Tuning a minibinder against a glutamine amidotransferase domain

The target is a glutamine amidotransferase domain-containing protein from a Candidatus Rokubacteria bacterium, possibly just one domain of it. Its site is a largely hydrophobic surface of strands, helices and loops.

Target sequence: MDKICILDMGSQYTHLIARRIREHGVYSEILPNNISIDELKRHKPIGIILSGGPSSVYEEKSPQLTEDFFTYTKKEKIPVLGICYGLHLIIHQ

Starting binder, 84 residues: GEDEDEDYITFLIYRYDFETGEPTVERVRARKGEPIEEFDAVLDEMPEKNETVKKVFKSIVSEIIKLALDLGESIEIFFNDPNQ

The predicted pose of the binder on its target:
Amino acid sequence: MDKICILDMGSQYTHLIARRIREHGVYSEILPNNISIDELKRHKPIGIILSGGPSSVYEEKSPQLTEDFFTYTKKEKIPVLGICYGLHLIIHQ
Amino acid sequence: GEDEDEDYITFLIYRYDFETGEPTVERVRARKGEPIEEFDAVLDEMPEKNETVKKVFKSIVSEIIKLALDLGESIEIFFNDPNQ
Repeated sequence: MDKICILDMGSQYTHLIARRIREHGVYSEILPNNISIDELKRHKPIGIILSGGPSSVYEEKSPQLTEDFFTYTKKEKIPVLGICYGLHLIIHQ
Repeated sequence: GEDEDEDYITFLIYRYDFETGEPTVERVRARKGEPIEEFDAVLDEMPEKNETVKKVFKSIVSEIIKLALDLGESIEIFFNDPNQ
């Protein structure tokens, strides 16, 4: 059973994304953005979508993802798509 | 800023390689109703084992861009390919 998890980071489009995934015959589940890595692993996602809101574009710190998020997705070879307004996933510097 | 250019949206493709620490950033504009060839090319770099995700991500990006154009909203898109 293929599942794509959506981390809800404040986007009004989160449920639309979930519906679109289901239309491809793929399970979708909306999860809080601060979900623990252990719990996220239990979902066994084949892909993750970060569905963020409009408030963080400008220059602020990254959105509130769990600190080890990208370590987990890299290790498990899980593609991550970030979609939305001002989503700062830049782990720069 | 040109809010009167509602026929275009601008988005960023950000890819970060955690092993090298070298981010790449590409700014892309899309016009309402036009395919987004640069983003499709980025997603097509995914291996065949990710074919389901590739199809879904392409569809979602296309839908979200159509919505952003309809609402006159700018959007940013990020993709992290763990196989890079």

The binder lays its second helix against target I17, I21 and L81, and its third strand pairs with target V80, G82 and C84. All structures and outcomes here are computed, and none is measured. Each mutant is built on and compared with the incumbent, the best design so far. Residues belong to the binder unless marked as the target's.

Problem. Would ordering N50Y/E73L give me a better predicted binder than I have now?

Solution. Yes, a better one. N50 only grazes the target, whereas Y50 packs on target P79 and hydrogen-bonds to the backbone of target K77. L73 trades a hydrogen bond to target Y13 for packing against it. Added nonpolar contact plausibly helps, though neither substitution is isolated. Both carry forward.

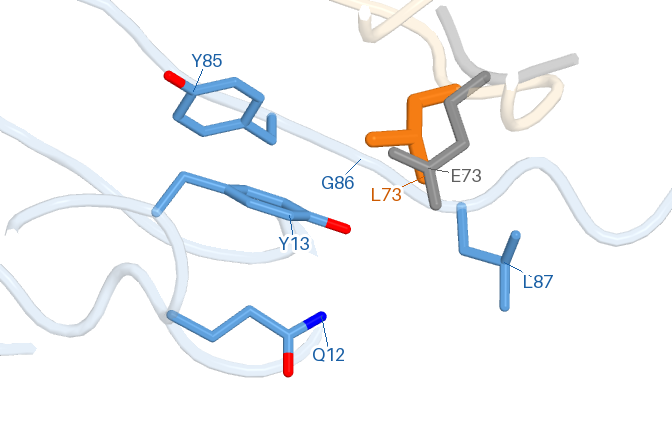
E73L, old side chain gray and new orange, with target Y13, Y85 and L87 in blue. Only one of the repeated predictions is pictured each time, with dashes for its possible hydrogen bonds; the description keeps to bonds found in a majority of the models.

Problem. Is M46I/V56A predicted to enhance binding?

Solution. No, predicted binding drops. Isoleucine at 46 keeps little of methionine's contact with target P79. V56 nestles against target I4, I21 and H24, while alanine scarcely reaches the first. Lost packing is the likely cost.

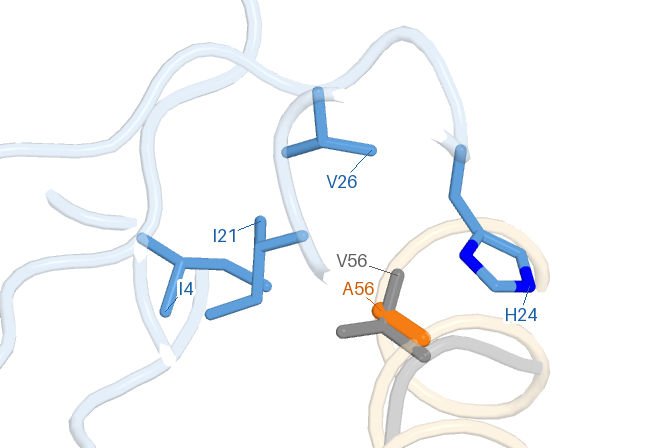
V56A beside target I4, I21 and H24.

Problem. True or false: F57Q/E76T and the incumbent are expected to bind about equally.

Solution. True. Q57 keeps target L81 but gives up target I49 and P79, and T76 retains the backbone hydrogen bond to target C84. New contacts elsewhere, including F79 on target L81, may compensate. The incumbent stays.

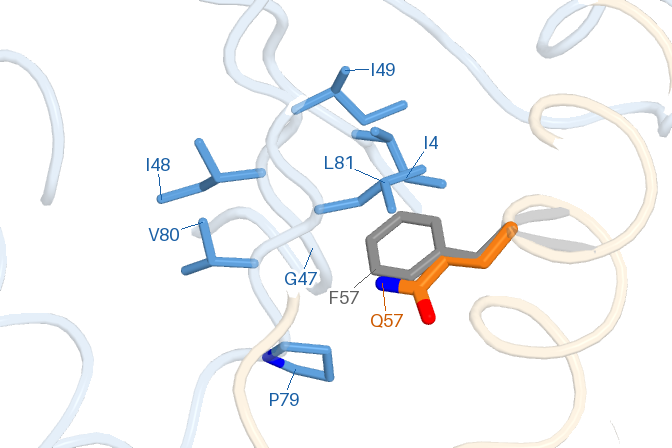
F57Q among target I49, P79 and L81.

Problem. Good or bad for predicted binding: F18H/F57K?

Solution. Very bad. H18 replaces packing on target K74 with a backbone hydrogen bond. K57 bonds to the backbone of target P79 but loses target I49. A charge in this hydrophobic patch is probably costly, though losing F18 may matter as much.

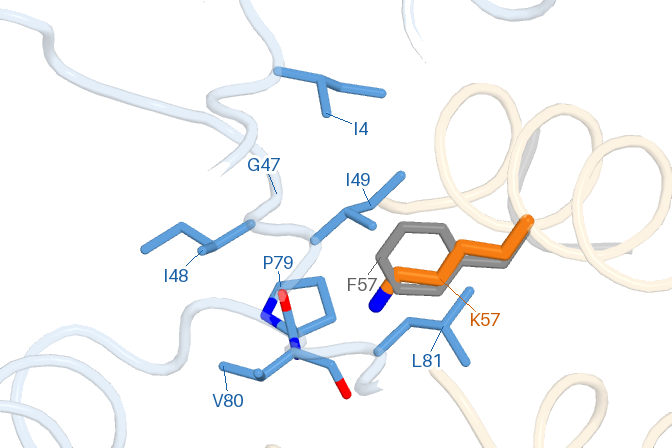
F57K among target I49, P79 and L81.

Problem. Would L73E/P82S give me a better predicted binder?

Solution. No, a worse one. The restored glutamate hardly meets target Y13. S82 gains a hydrogen bond to the backbone of target I78 but loses proline's packing on target I78 and P79. Both substitutions shed nonpolar contact, and either could be responsible.

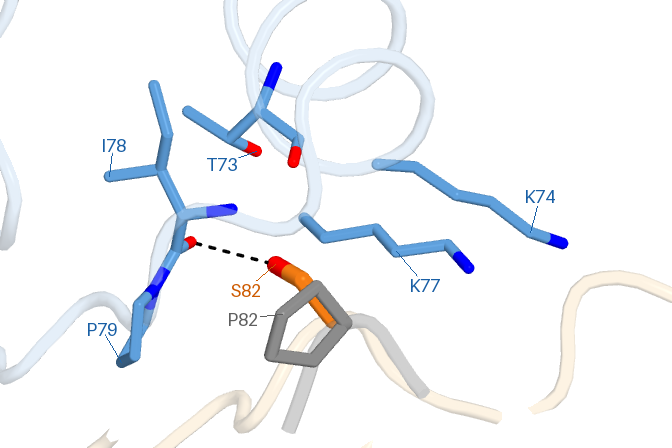
P82S near target K77, I78 and P79.

Problem. Does L67T/E76I enhance modelled binding?

Solution. No, it reduces it. T67 only brushes target Y13, where leucine packs, and the backbone bond at 76 moves from target C84 to target G82. The pose shifts, and L71 and L73 also leave target Y13, so blame is hard to place.

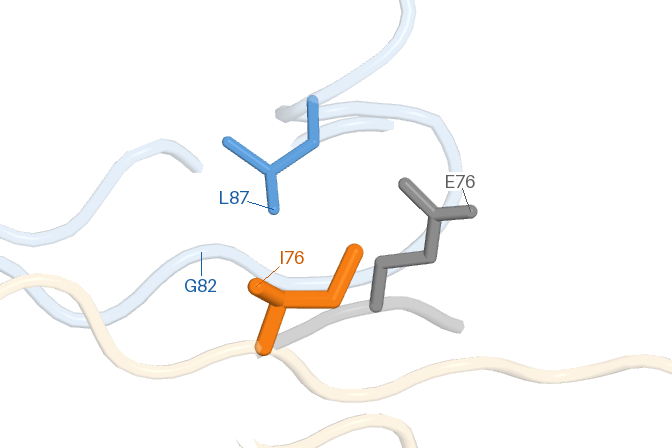
E76I near target G82 and L87, with the old binder laid onto the new pose.

Problem. True or false: I64M/L67E matches the incumbent in predicted binding.

Solution. True, about equal. M64 keeps isoleucine's partners, adding target L16 and a backbone hydrogen bond to target Y85. E67 leaves target Y13 for target L16. Gains and losses may cancel, and neither substitution is kept.

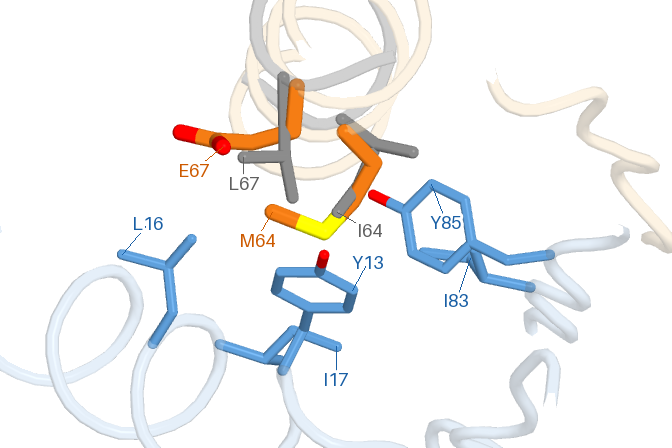
I64M/L67E with target Y13, L16, I17, I83 and Y85.

Problem. Good or bad for computed binding: E76T/N80A?

Solution. Good. Both positions keep their backbone bonds, to target C84 and V80 respectively, so the contacts do not explain the gain. Threonine generally suits strands, and asparagine often does not, which may contribute. Both substitutions join the incumbent.

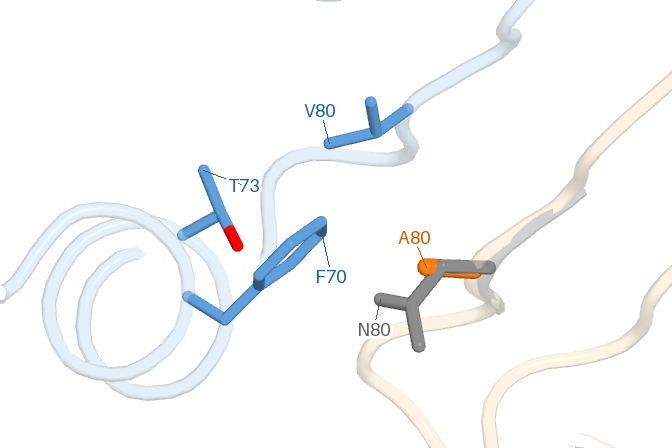
N80A near target F70, T73 and V80.

Problem. Would ordering Y16V/I60V give me a better predicted binder?

Solution. No, a worse one. Y16 rests on target F70, while V16 makes no lasting contact. V60 keeps target I17 and R20 and swaps target I21 for I49. The lost aromatic contact is a plausible cause.

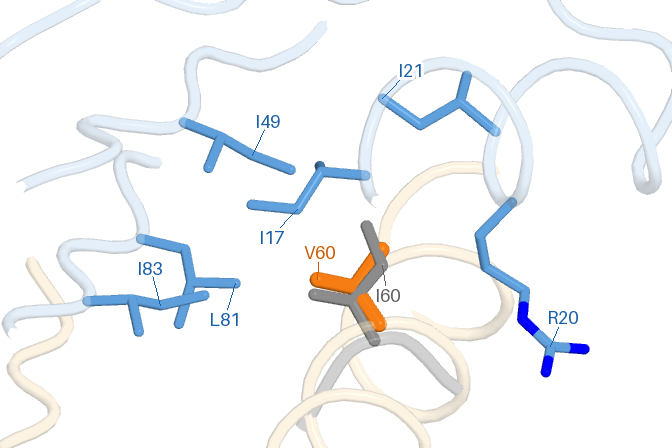
I60V among target I17, R20, I21 and I49.

Problem. Is I60V/F78Y expected to enhance binding?

Solution. No, predicted binding is essentially unaltered. V60 makes the same swap, and Y78 keeps its backbone bond to target G82 while losing target F70. Since I60V is tolerated here, Y16V probably explains the previous drop. The incumbent stands.

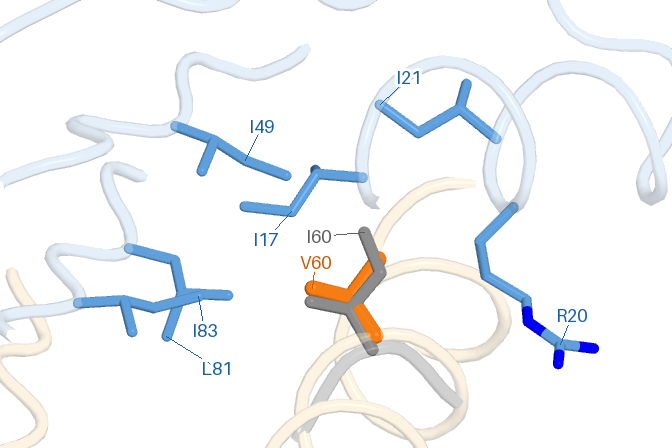
I60V with target I17, R20, I21 and I49.

Problem. True or false: F39Y/L67Y and the incumbent are predicted to bind about equally.

Solution. False, the mutant is predicted to bind far worse. Y39 still meets target L81, and Y67 moves from target Y13 to L16. E67 makes that move without a net loss, so contacts alone fall short. A buried hydroxyl at 39 or excess bulk at 67 might be responsible.

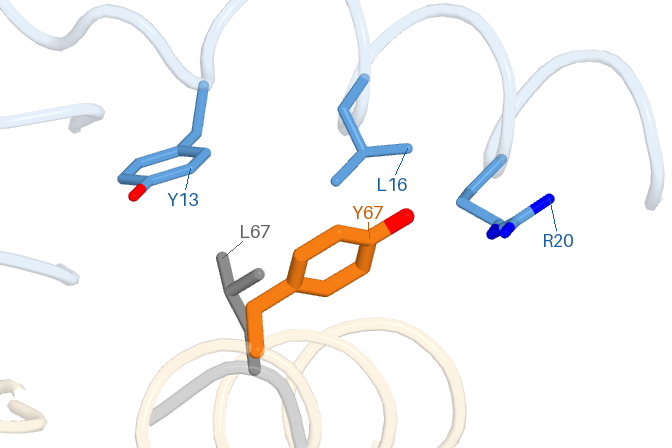
L67Y beside target Y13, L16 and R20.

Problem. Good or bad for modelled binding: F18Q/A68L?

Solution. Very bad. F18 lies against target F70 and K74, and glutamine holds neither. Position 68 has no stable target contact before or after, but a larger side chain could disturb the binder's own packing. L73, I75 and F79 also lose contacts.

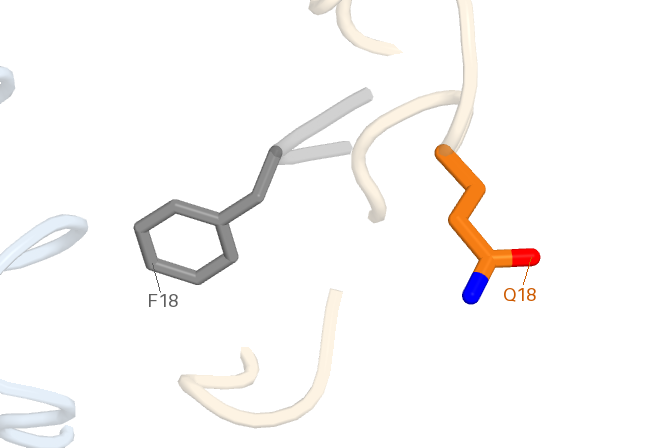
F18Q, with the old binder laid onto the new pose and no target residue close enough to draw.

Problem. Would F18I/A80E give me a better predicted binder?

Solution. No, a far worse one. I18 loses target F70 and only skims target K74. E80 keeps the backbone bond to target V80 but brings a charge near nonpolar residues. Three different replacements of F18 now accompany large drops, which implicates its ring without isolating it.

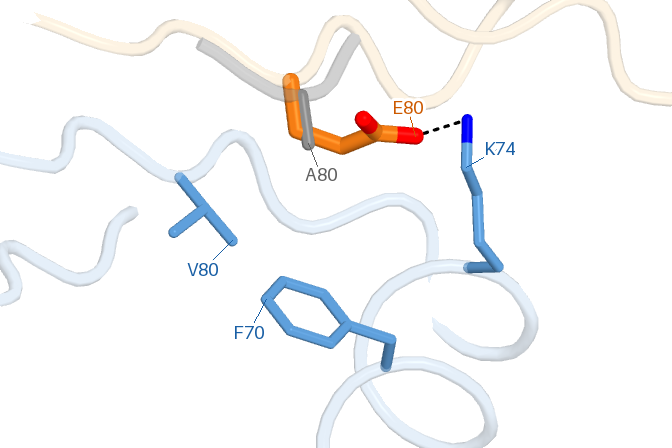
A80E near target F70, K74 and V80.

Problem. Does T52I/L67V enhance predicted binding?

Solution. No, it is about unchanged. I52 exchanges threonine's packing on target I46 for glancing contacts with target D2, V26 and I46. V67 still packs on target Y13, suggesting that a smaller aliphatic group suffices. Neither is adopted.

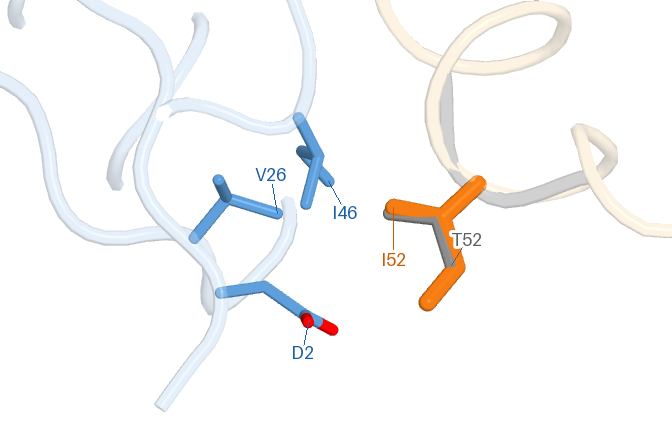
T52I near target D2, V26 and I46.

Problem. True or false: V56I/A80V and the incumbent have about equal computed binding.

Solution. False, the mutant fares worse. I56 adds target V26, and valine at 80 adds packing on target V80. However, F18 loses target F70 and P82 loses its backbone bond to target K74. The extra bulk may push these partners apart.

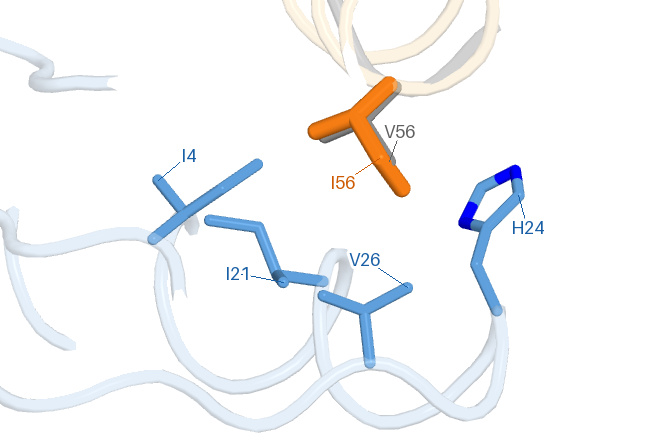
V56I beside target I4, I21, H24 and V26.

Problem. Good or bad for predicted binding: S59A/I77L?

Solution. Neither. Where S59 and I77 make only marginal contacts, A59 settles on target H24 and L77 on target I83. This extra packing brings no evident benefit, and the incumbent remains.

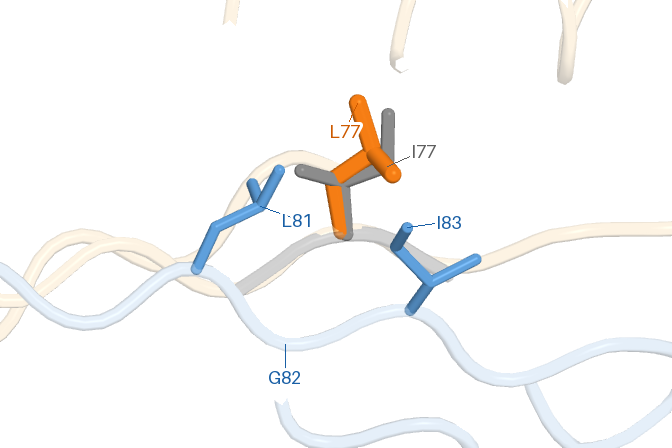
I77L near target L81, G82 and I83.

The best design carries N50Y/E73L/E76T/N80A. It is predicted to bind far better than the start, with a confidently modelled interface.

Final sequence: GEDEDEDYITFLIYRYDFETGEPTVERVRARKGEPIEEFDAVLDEMPEKYETVKKVFKSIVSEIIKLALDLGLSITIFFADPNQ

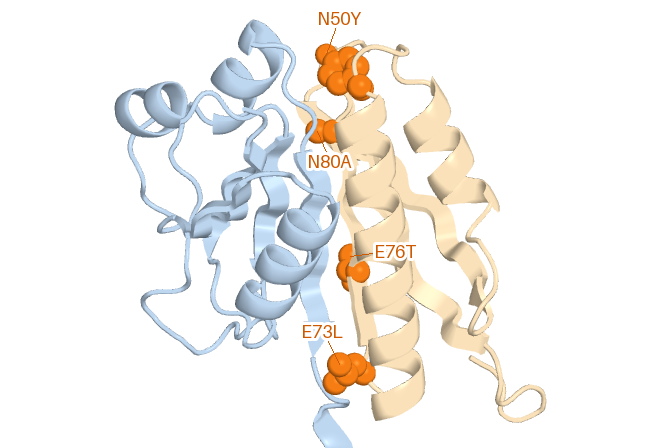
The final complex, target pale blue and binder pale orange, with side chains that differ from the start as orange spheres.

The predictions favor a hydrophobic helix face beside a paired strand, though paired substitutions make each positional preference an inference. V56, F57, I60 and I64 form that face, with E63 making a salt bridge to target R20. Positions 74, 76, 78 and 80 bond to the target's backbone, with threonine favored at 76 and alanine at 80. Around them, the predictions favor aromatic Y16 and F18 on target F70, Y50 and P82 on target P79, and aliphatic residues at 67 and 73 on target Y13.

Positions 52, 59, 60, 64, 77 and 78 appear to accept modest changes, and 57 can accept glutamine. The predictions argue against replacing F18 or Y16, shrinking or enlarging V56, placing charge at 57 or 80, and adding bulk at 39, 67, 68 or 80.